Client: The target is the DNA endonuclease I-HmuI: MRWKAIAGFDYYEISDSGKVRSIRHKVTCKNGFVKTVPEKYLRPALGRNGYLVVSLWQEGRQSMRYLHRLIAEAFIENPWHLPVINHKNGDKTDNHVTNLEWTTYSGNNRHAYRTGLKKKPVKLGPEEVALIRSSSETEIELSKRFGVCTATIRAVKNHRFAYAKEAQ

The starting minibinder is: SISEKILRFVRWLIANTGFFSSDQEDEVYDELAWVFAGVDELDEEALLARKDVSEYQRELLSDFFDYYRENLR

A model of the two together, with the target as the first chain:
């Protein structure tokens, strides 16, 4: 079991088996008294989407974090800067490092579009992206032509979100 | 509150861009909601300077502010 410090949180460590702990450290109380805070293992909470979350403190601020993201960022190299972490066995609470992998935004949200959860096609395809990037039309004209908001046209032109890796 | 207005815009943006699966939409929303929790002023430089803002959250914030400046002012 390997432990690594959690970036941005001075007193916390994450393990490759999915454990989170606060390390033993000293704090200065308001009255100037110094006390030793003992090591403590955190109990992750179940988030509304089925993923485990933990509450971490830094400089008086409470921050929530997805456990799978803490583990993947600490232990799994991501040289291509992929944005998504996949649970290989489909168990969202199994955050052992061997069950996690970096991946791209999924193109498999067609079910959500068929059930009416989204009003637009999943994203512009390579041909539409090429047309937008080569066009002299305004963002408003392109927005109307392709049925997307002007923010999406800018995302295509600026290589953002789903359009970041269109480089062929 | 300003946080509530920002989070409604985030929810609208995610729903209307079509970029993500439903699980990914929840994760993106949560990451931004966690950054914006307790925020009184929308100040990109101040948010990006926080030690407890992750690299992923910085990427999301950068993209959020690009959309926000274009659509809400």
């Amino acid at each position: 079991m390997r432990w690594k410090a959690i970036a941005g949180f001075d007193y916390y460590e994450i393990s490759d088996s999915g454990k989170v702990r606060s390390i033993r450290h000293k704090v200065t109380c308001k009255n100037g008294f110094v006390k030793t805070v003992p090591e403590k293992y955190l109990r992750p909470a179940l988030g509304r989407n089925g993923y485990l979350v933990v509450s971490l403190w830094q400089e008086g601020r409470q921050s929530m974090r997805y456990l799978h993201r803490l583990i993947a960022e600490a232990f799994i190299e991501n040289p291509w800067h992929l944005p998504v972490i996949n649970h290989k066995n489909g168990d969202k609470t199994d955050n052992h490092v061997t069950n996690l992998e970096w991946t791209t935004y999924s193109g498999n949200n067609r079910h959500a579009y068929r059930t009416g959860l989204k009003k637009k096609p999943v994203k512009l395809g390579p041909e539409e992206v090429a047309l937008i990037r080569s066009s002299s039309e305004t963002e408003i004209e392109l927005s109307k032509r392709f049925g997307v908001c002007t923010a999406t046209i800018r995302a295509v032109k600026n290589h953002r979100f789903a359009y970041a890796k269109e480089a062929q | 509150s300003i946080s509530e207005k920002i989070l409604r815009f985030v929810r609208w943006l995610i729903a209307n861009t079509g970029f993500f699966s439903s699980d990914q939409e929840d994760e993106v929303y949560d990451e931004l909601a966690w950054v914006f929790a307790g925020v009184d002023e929308l100040d990109e430089e101040a948010l990006l300077a926080r030690k407890d803002v992750s690299e992923y959250q910085r990427e999301l914030l950068s993209d959020f502010f690009d959309y926000y400046r274009e659509n809400l002012r």

Consultant: Every structure and outcome we discuss is computed rather than measured.

Client: The first trial changes the binder's phenylalanine 19 to tyrosine, aspartate 26 to tyrosine, tyrosine 56 to methionine and glutamate 70 to lysine. Is that a stronger or a weaker candidate?

Consultant: Far weaker, by prediction, so the start remains our reference, the best design so far. The variant has no reliable placement on the target. Binder Asp26 and Glu70 originally form salt bridges with target Arg48 and Arg154, respectively. Removing both acids may be costly, but no change is tested alone.

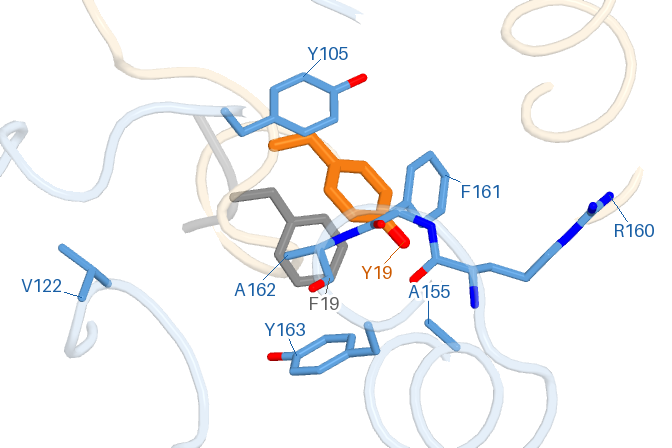
Phenylalanine 19 to tyrosine on the reference pose near target Phe161, with the old side chain gray, the new one orange and target residues blue. These views use one predicted model apiece and draw its polar contacts as dashes; the text counts only contacts that most of the models share.

Client: Before I order serine 21 to asparagine with glutamate 27 to aspartate, does the pair hurt binding?

Consultant: Yes, predicted binding suffers badly, and no convincing complex emerges. In the reference, binder Glu27 lies against target Tyr51 and Tyr66 and hydrogen-bonds to His68, while binder Ser21 only grazes the target. Aspartate is one carbon shorter and may not reach, though either change could be responsible.

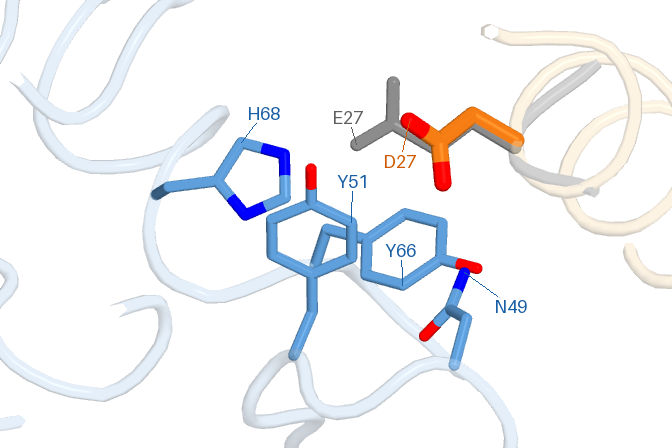
Glutamate 27 to aspartate on the reference pose, near target Tyr51, Tyr66 and His68.

Client: Does aspartate 52 to tyrosine help or hurt?

Consultant: It hurts predicted binding. Binder Asp52, in a loop, nestles against target Phe9 and Gln58 and hydrogen-bonds to Ser63. Tyrosine trades these for contact with target Arg61, keeping the backbone hydrogen bond to Arg65. Neighbouring binder Lys51 also loses its salt bridge to target Asp10, suggesting that the ring fits this site poorly.

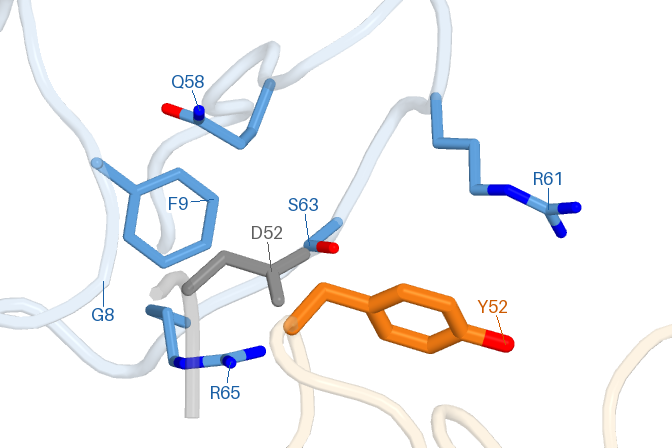
Aspartate 52 to tyrosine among target Phe9, Gln58, Arg61 and Ser63.

Client: Would glutamate 31 to aspartate with tyrosine 56 to phenylalanine be stronger or weaker?

Consultant: Much weaker in the predictions, with no dependable pose. Both original side chains meet target Arg69, Glu31 through a salt bridge and Tyr56 through packing. One change shortens the acid and the other removes a hydroxyl, and this trial cannot separate them.

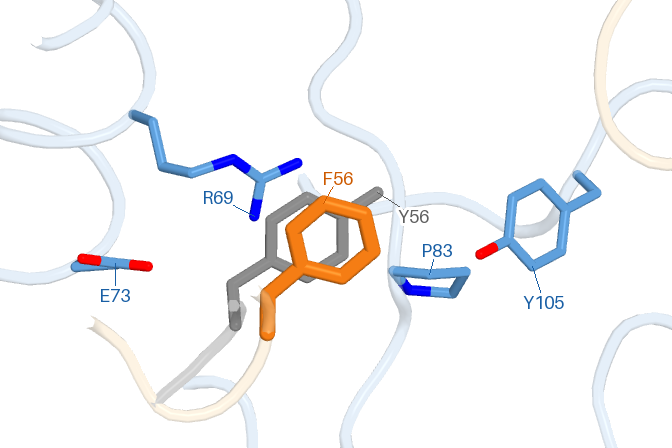
Tyrosine 56 to phenylalanine on the reference pose, near target Arg69, Pro83 and Tyr105.

Client: Before glutamate 31 to aspartate goes on the order sheet alone, does it hurt?

Consultant: Yes, modelled binding suffers severely, and placement is again uncertain. Shortening this side chain in the binder's second helix is enough by itself. Since the charge is unchanged, the bridge to target Arg69 probably depends on glutamate's reach.

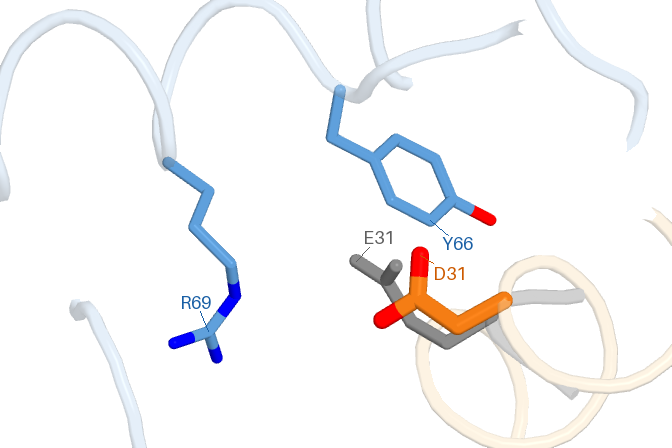
Glutamate 31 to aspartate on the reference pose, near target Tyr66 and Arg69.

Client: Do glutamate 25 to methionine, aspartate 26 to asparagine, arginine 50 to lysine and serine 54 to isoleucine together help or hurt?

Consultant: They hurt predicted binding greatly, leaving no trustworthy pose. Neutral asparagine cannot keep binder Asp26's salt bridge to target Arg48, which is one possible cause. Of the other original binder residues, Arg50 rests against target Arg61, Ser54 brushes target Arg65, and Glu25 has no lasting contact.

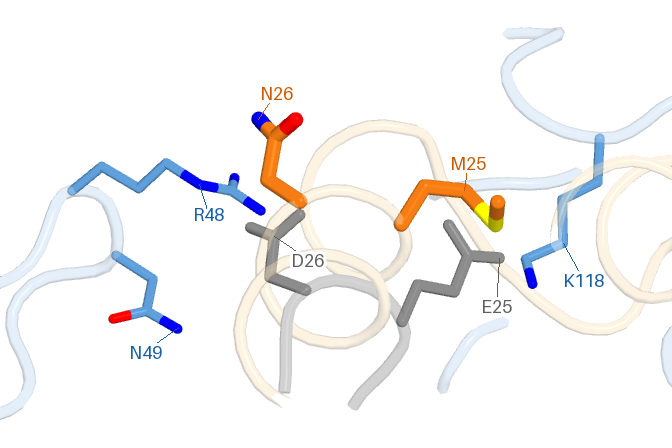
Aspartate 26 to asparagine and glutamate 25 to methionine on the reference pose, near target Arg48 and Asn49.

Client: Would glutamate 59 to aspartate make a stronger or a weaker candidate?

Consultant: Stronger, the prediction suggests, and it becomes the reference. Glu59, in the binder's fourth helix, has no consistent partner. Aspartate meets target Arg160 through packing, a salt bridge and a backbone hydrogen bond. The binder also shifts, bringing its Tyr56 against target Pro83. The shorter acid may suit this new seating better.

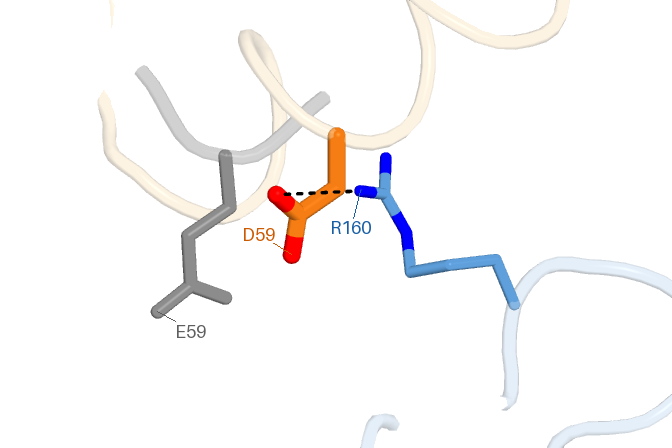
Glutamate 59 to aspartate beside target Arg160.

Client: Before I order leucine 13 to phenylalanine, serine 22 to proline, glutamine 24 to histidine and serine 62 to glutamate, does the set hurt?

Consultant: No, it is predicted to help, and all four enter the reference. Binder Glu62 gains a salt bridge to target Arg154, and binder Pro22 meets target Asn108. Histidine keeps glutamine's contact with target Tyr105 and adds Val84, while the new phenylalanine has no regular partner. The pose moves, and binder Asp23 loses its bridge to target Lys92. The credit belongs to the set.

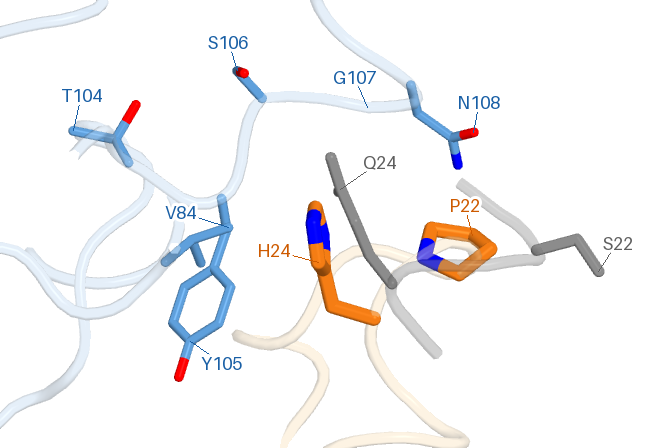
Glutamine 24 to histidine and serine 22 to proline near target Val84, Tyr105 and Asn108.

Client: Do phenylalanine 20 to isoleucine, proline 22 to alanine, aspartate 30 to leucine and aspartate 63 to arginine help or hurt?

Consultant: Neither; predicted binding is about level, so the reference stays. Isoleucine still touches target Tyr105, but alanine loses Asn108, and replacing the aspartates removes their bridges to target Arg48 and Arg154. The shifted pose may compensate through new hydrogen bonds, from binder Ser21 to target Tyr105 and from binder Glu27 to target Tyr66.

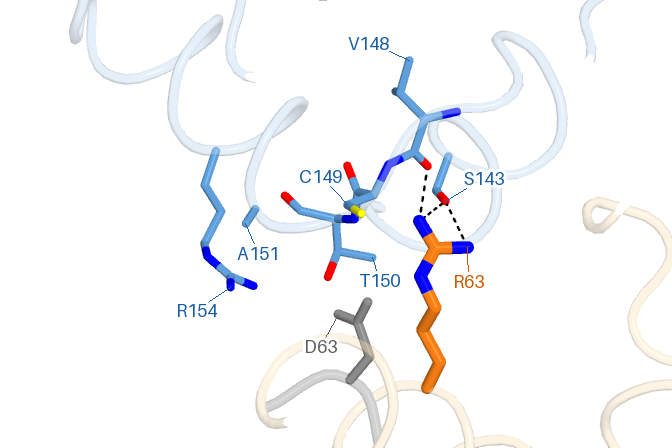
Aspartate 63 to arginine near target Thr150 and Arg154.

Client: Would serine 21 to glycine with arginine 58 to lysine be stronger or weaker?

Consultant: Stronger, as modelled, and both join the reference. The contacts don't explain it: glycine gives up serine's contact with target Tyr105, and neither residue at binder position 58 steadily touches the target. Glycine might let the loop bend more comfortably, but that is conjecture.

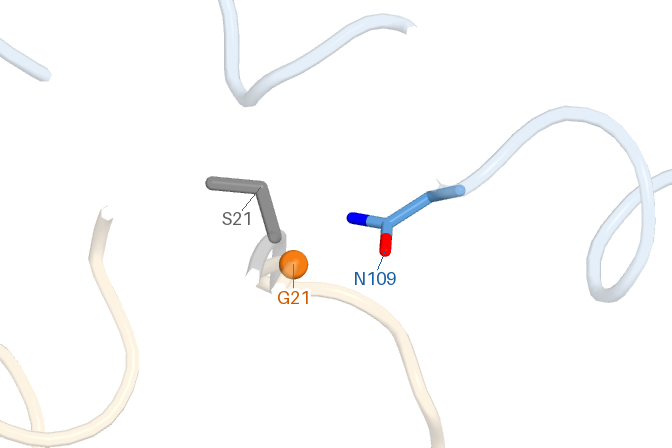
Serine 21 to glycine near target Asn109, with the old binder laid onto the new pose.

Client: Before I put glutamate 62 to lysine on the order sheet, does it hurt?

Consultant: No, it is computed to be essentially neutral, and the reference keeps glutamate. The salt bridge to target Arg154 gives way to packing against the same arginine. Tolerating a reversed charge suggests that this bridge adds little, or that lysine's long chain makes up for it.

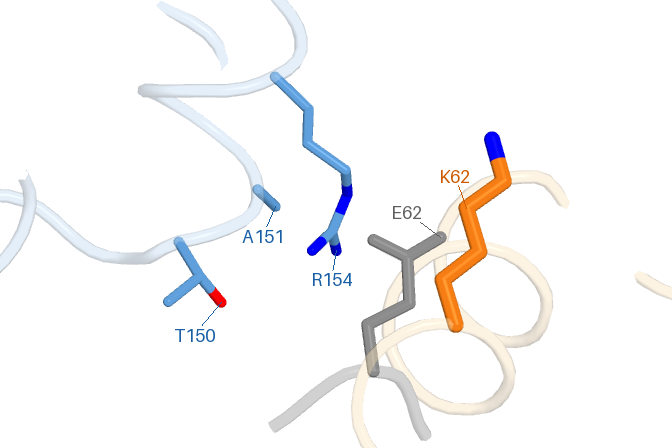
Glutamate 62 to lysine near target Thr150, Ala151 and Arg154.

Client: Does glutamate 31 to lysine help or hurt?

Consultant: It hurts heavily in the prediction, which finds no settled pose. Lysine would put a positive charge beside target Arg69, where glutamate forms a salt bridge. Taken with the aspartate result, this suggests that the position needs both negative charge and length.

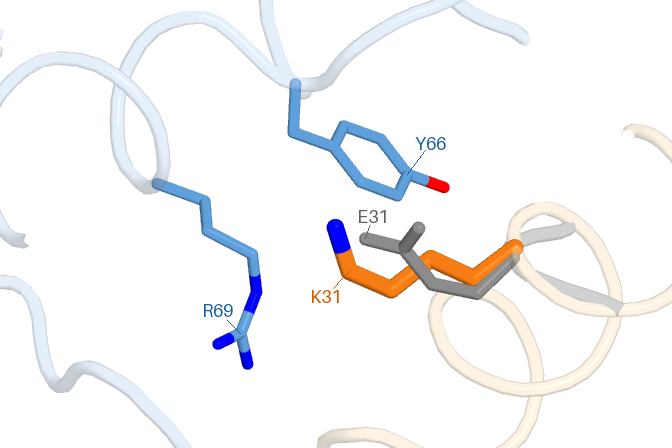
Glutamate 31 to lysine on the reference pose, near target Tyr66 and Arg69.

Client: Would lysine 51 to tyrosine with aspartate 52 to isoleucine be stronger or weaker?

Consultant: It is expected to be far weaker. This binder loop loses its salt bridges to target Asp10 and Arg61, its hydrogen bond to Ser63, and its packing against Gly8 and Phe9. The binder shifts and finds contacts elsewhere, but these apparently cannot replace a loop whose charges complement the target's.

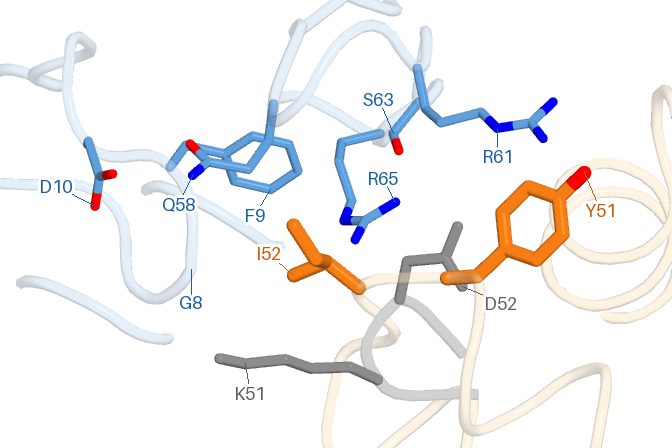
Lysine 51 to tyrosine and aspartate 52 to isoleucine near target Phe9, Asp10, Gln58 and Arg61.

Client: Before I order glycine 21 to serine along with proline 22, tryptophan 34 and glutamine 57 each to glutamate, do they hurt?

Consultant: Yes, predicted binding falls sharply, with no credible placement. Binder Trp34 spreads across target Val53, Met64, Arg65 and Tyr66, a surface that a smaller, charged glutamate would cover poorly. That is a likely cause, although binder Gln57's hydrogen bond to target Arg65 is also at stake. The two loop positions have no firm contacts in the reference.

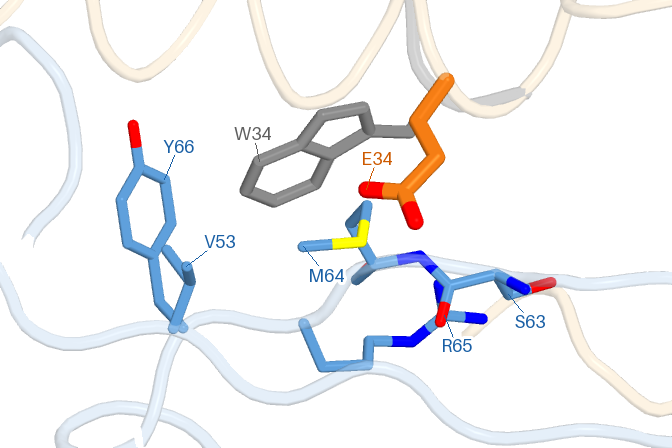
Tryptophan 34 to glutamate on the reference pose, near target Val53, Met64, Arg65 and Tyr66.

Client: Do phenylalanine 20 to threonine, aspartate 23 to glutamate, aspartate 66 to proline and glutamate 70 to phenylalanine help or hurt?

Consultant: They hurt modelled binding a great deal. Threonine still meets target Tyr105, and the proline and new phenylalanine gain contacts with target Pro121 and Val122. But the pose shifts, binder position 23 leaves target Ser106, and binder Asp59 loses its current partners, target His81 and Ala151. Proline may also distort the fourth helix.

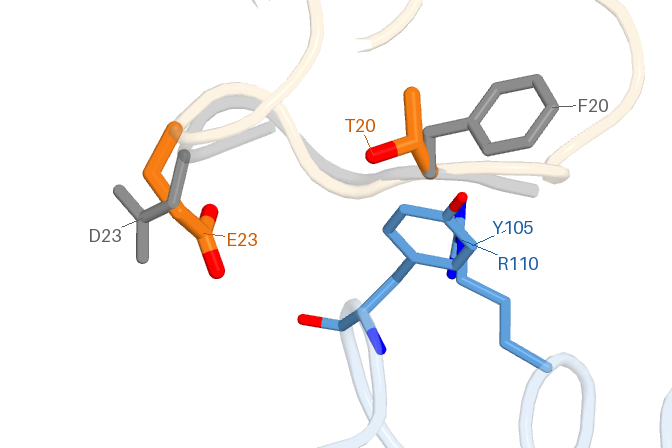
Phenylalanine 20 to threonine and aspartate 23 to glutamate near target Tyr105 and Arg110, with the old binder laid onto the new pose.

Client: Would glutamate 27 to valine make a stronger or a weaker candidate?

Consultant: Far weaker, by prediction, and its position on the target is unresolved. Binder Glu27 lies along target Tyr66 and hydrogen-bonds to His68. Valine's short, branched side chain cannot make that bond and suits helices less well. A need for a long polar side chain would also fit the earlier trial containing aspartate here.

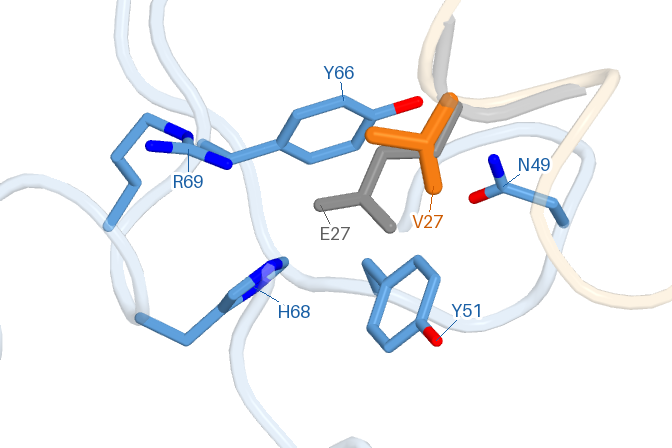
Glutamate 27 to valine on the reference pose, near target Tyr66 and His68.

Client: Before phenylalanine 20 to leucine goes on the order sheet, does it hurt?

Consultant: Yes, computed binding suffers greatly, and no clear pose remains. Binder Phe20 rests against target Tyr105, and leucine may replace that aromatic contact poorly. Yet isoleucine is tolerated here in an earlier combination, so shape and surrounding changes may matter as well as the ring.

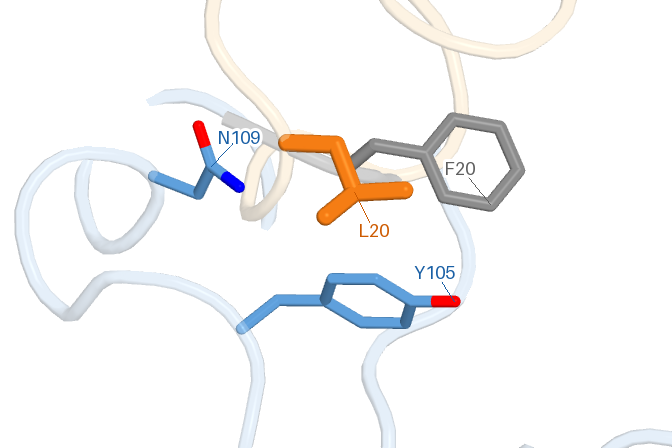
Phenylalanine 20 to leucine on the reference pose, near target Tyr105 and Asn109.

Client: Do glycine 21 to glutamate, glutamate 31 to aspartate, aspartate 52 to alanine and aspartate 66 to serine help or hurt?

Consultant: They hurt predicted binding severely. In a shifted pose, binder Asp31 only skims target Arg69, and alanine loses the bridge to target Arg61 and the hydrogen bond to Ser63. The new glutamate and serine gain contacts with target Tyr105 and Arg154, apparently too little to compensate. The change at 31 is harmful alone in an earlier trial, so it probably contributes.

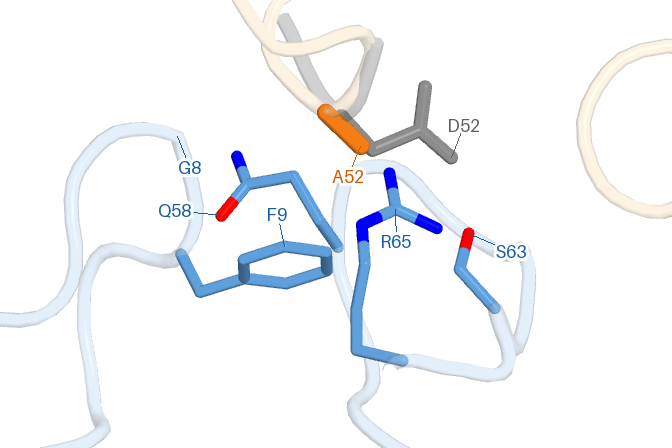
Aspartate 52 to alanine near target Phe9, Gln58 and Ser63, with the old binder laid onto the new pose.

Client: Which design comes out best overall?

Consultant: The reference from the tenth trial, predicted to bind far better than the start. It carries Phe13, Gly21, Pro22, His24, Lys58, Asp59 and Glu62, and its interface is modelled with confidence: SISEKILRFVRWFIANTGFFGPDHEDEVYDELAWVFAGVDELDEEALLARKDVSEYQKDLLEDFFDYYRENLR

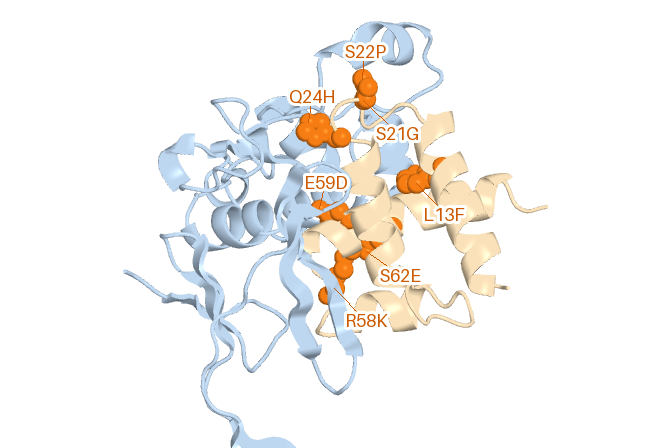
The whole final complex, with the target pale blue, the binder pale orange and side chains that differ from the start as orange spheres.

Client: What does this target want from a binder?

Consultant: The predictions favor an acidic second helix facing a basic surface. The clearest cases are long glutamates at binder positions 27 and 31, reaching target His68 and Arg69. Beside them, binder Asp26 and Asp30 pair with target Arg48, and a broad tryptophan at 34 covers the strand surface, though these three are only changed in combinations.

In the binder's loops, they favor phenylalanine at 20 against target Tyr105, lysine at 51 by target Asp10, and a compact aspartate at 52 by target Arg61 and Ser63. Binder Gly21, Pro22 and His24 come from favorable combinations. In the fourth helix, aspartate is preferred to glutamate at 59, while 62 accepts either charge.

They disfavor shortening or reversing the acid at 31, valine at 27, leucine at 20 and bulky residues at 52. Even a conservative change can be costly where a side chain's reach or shape appears to matter.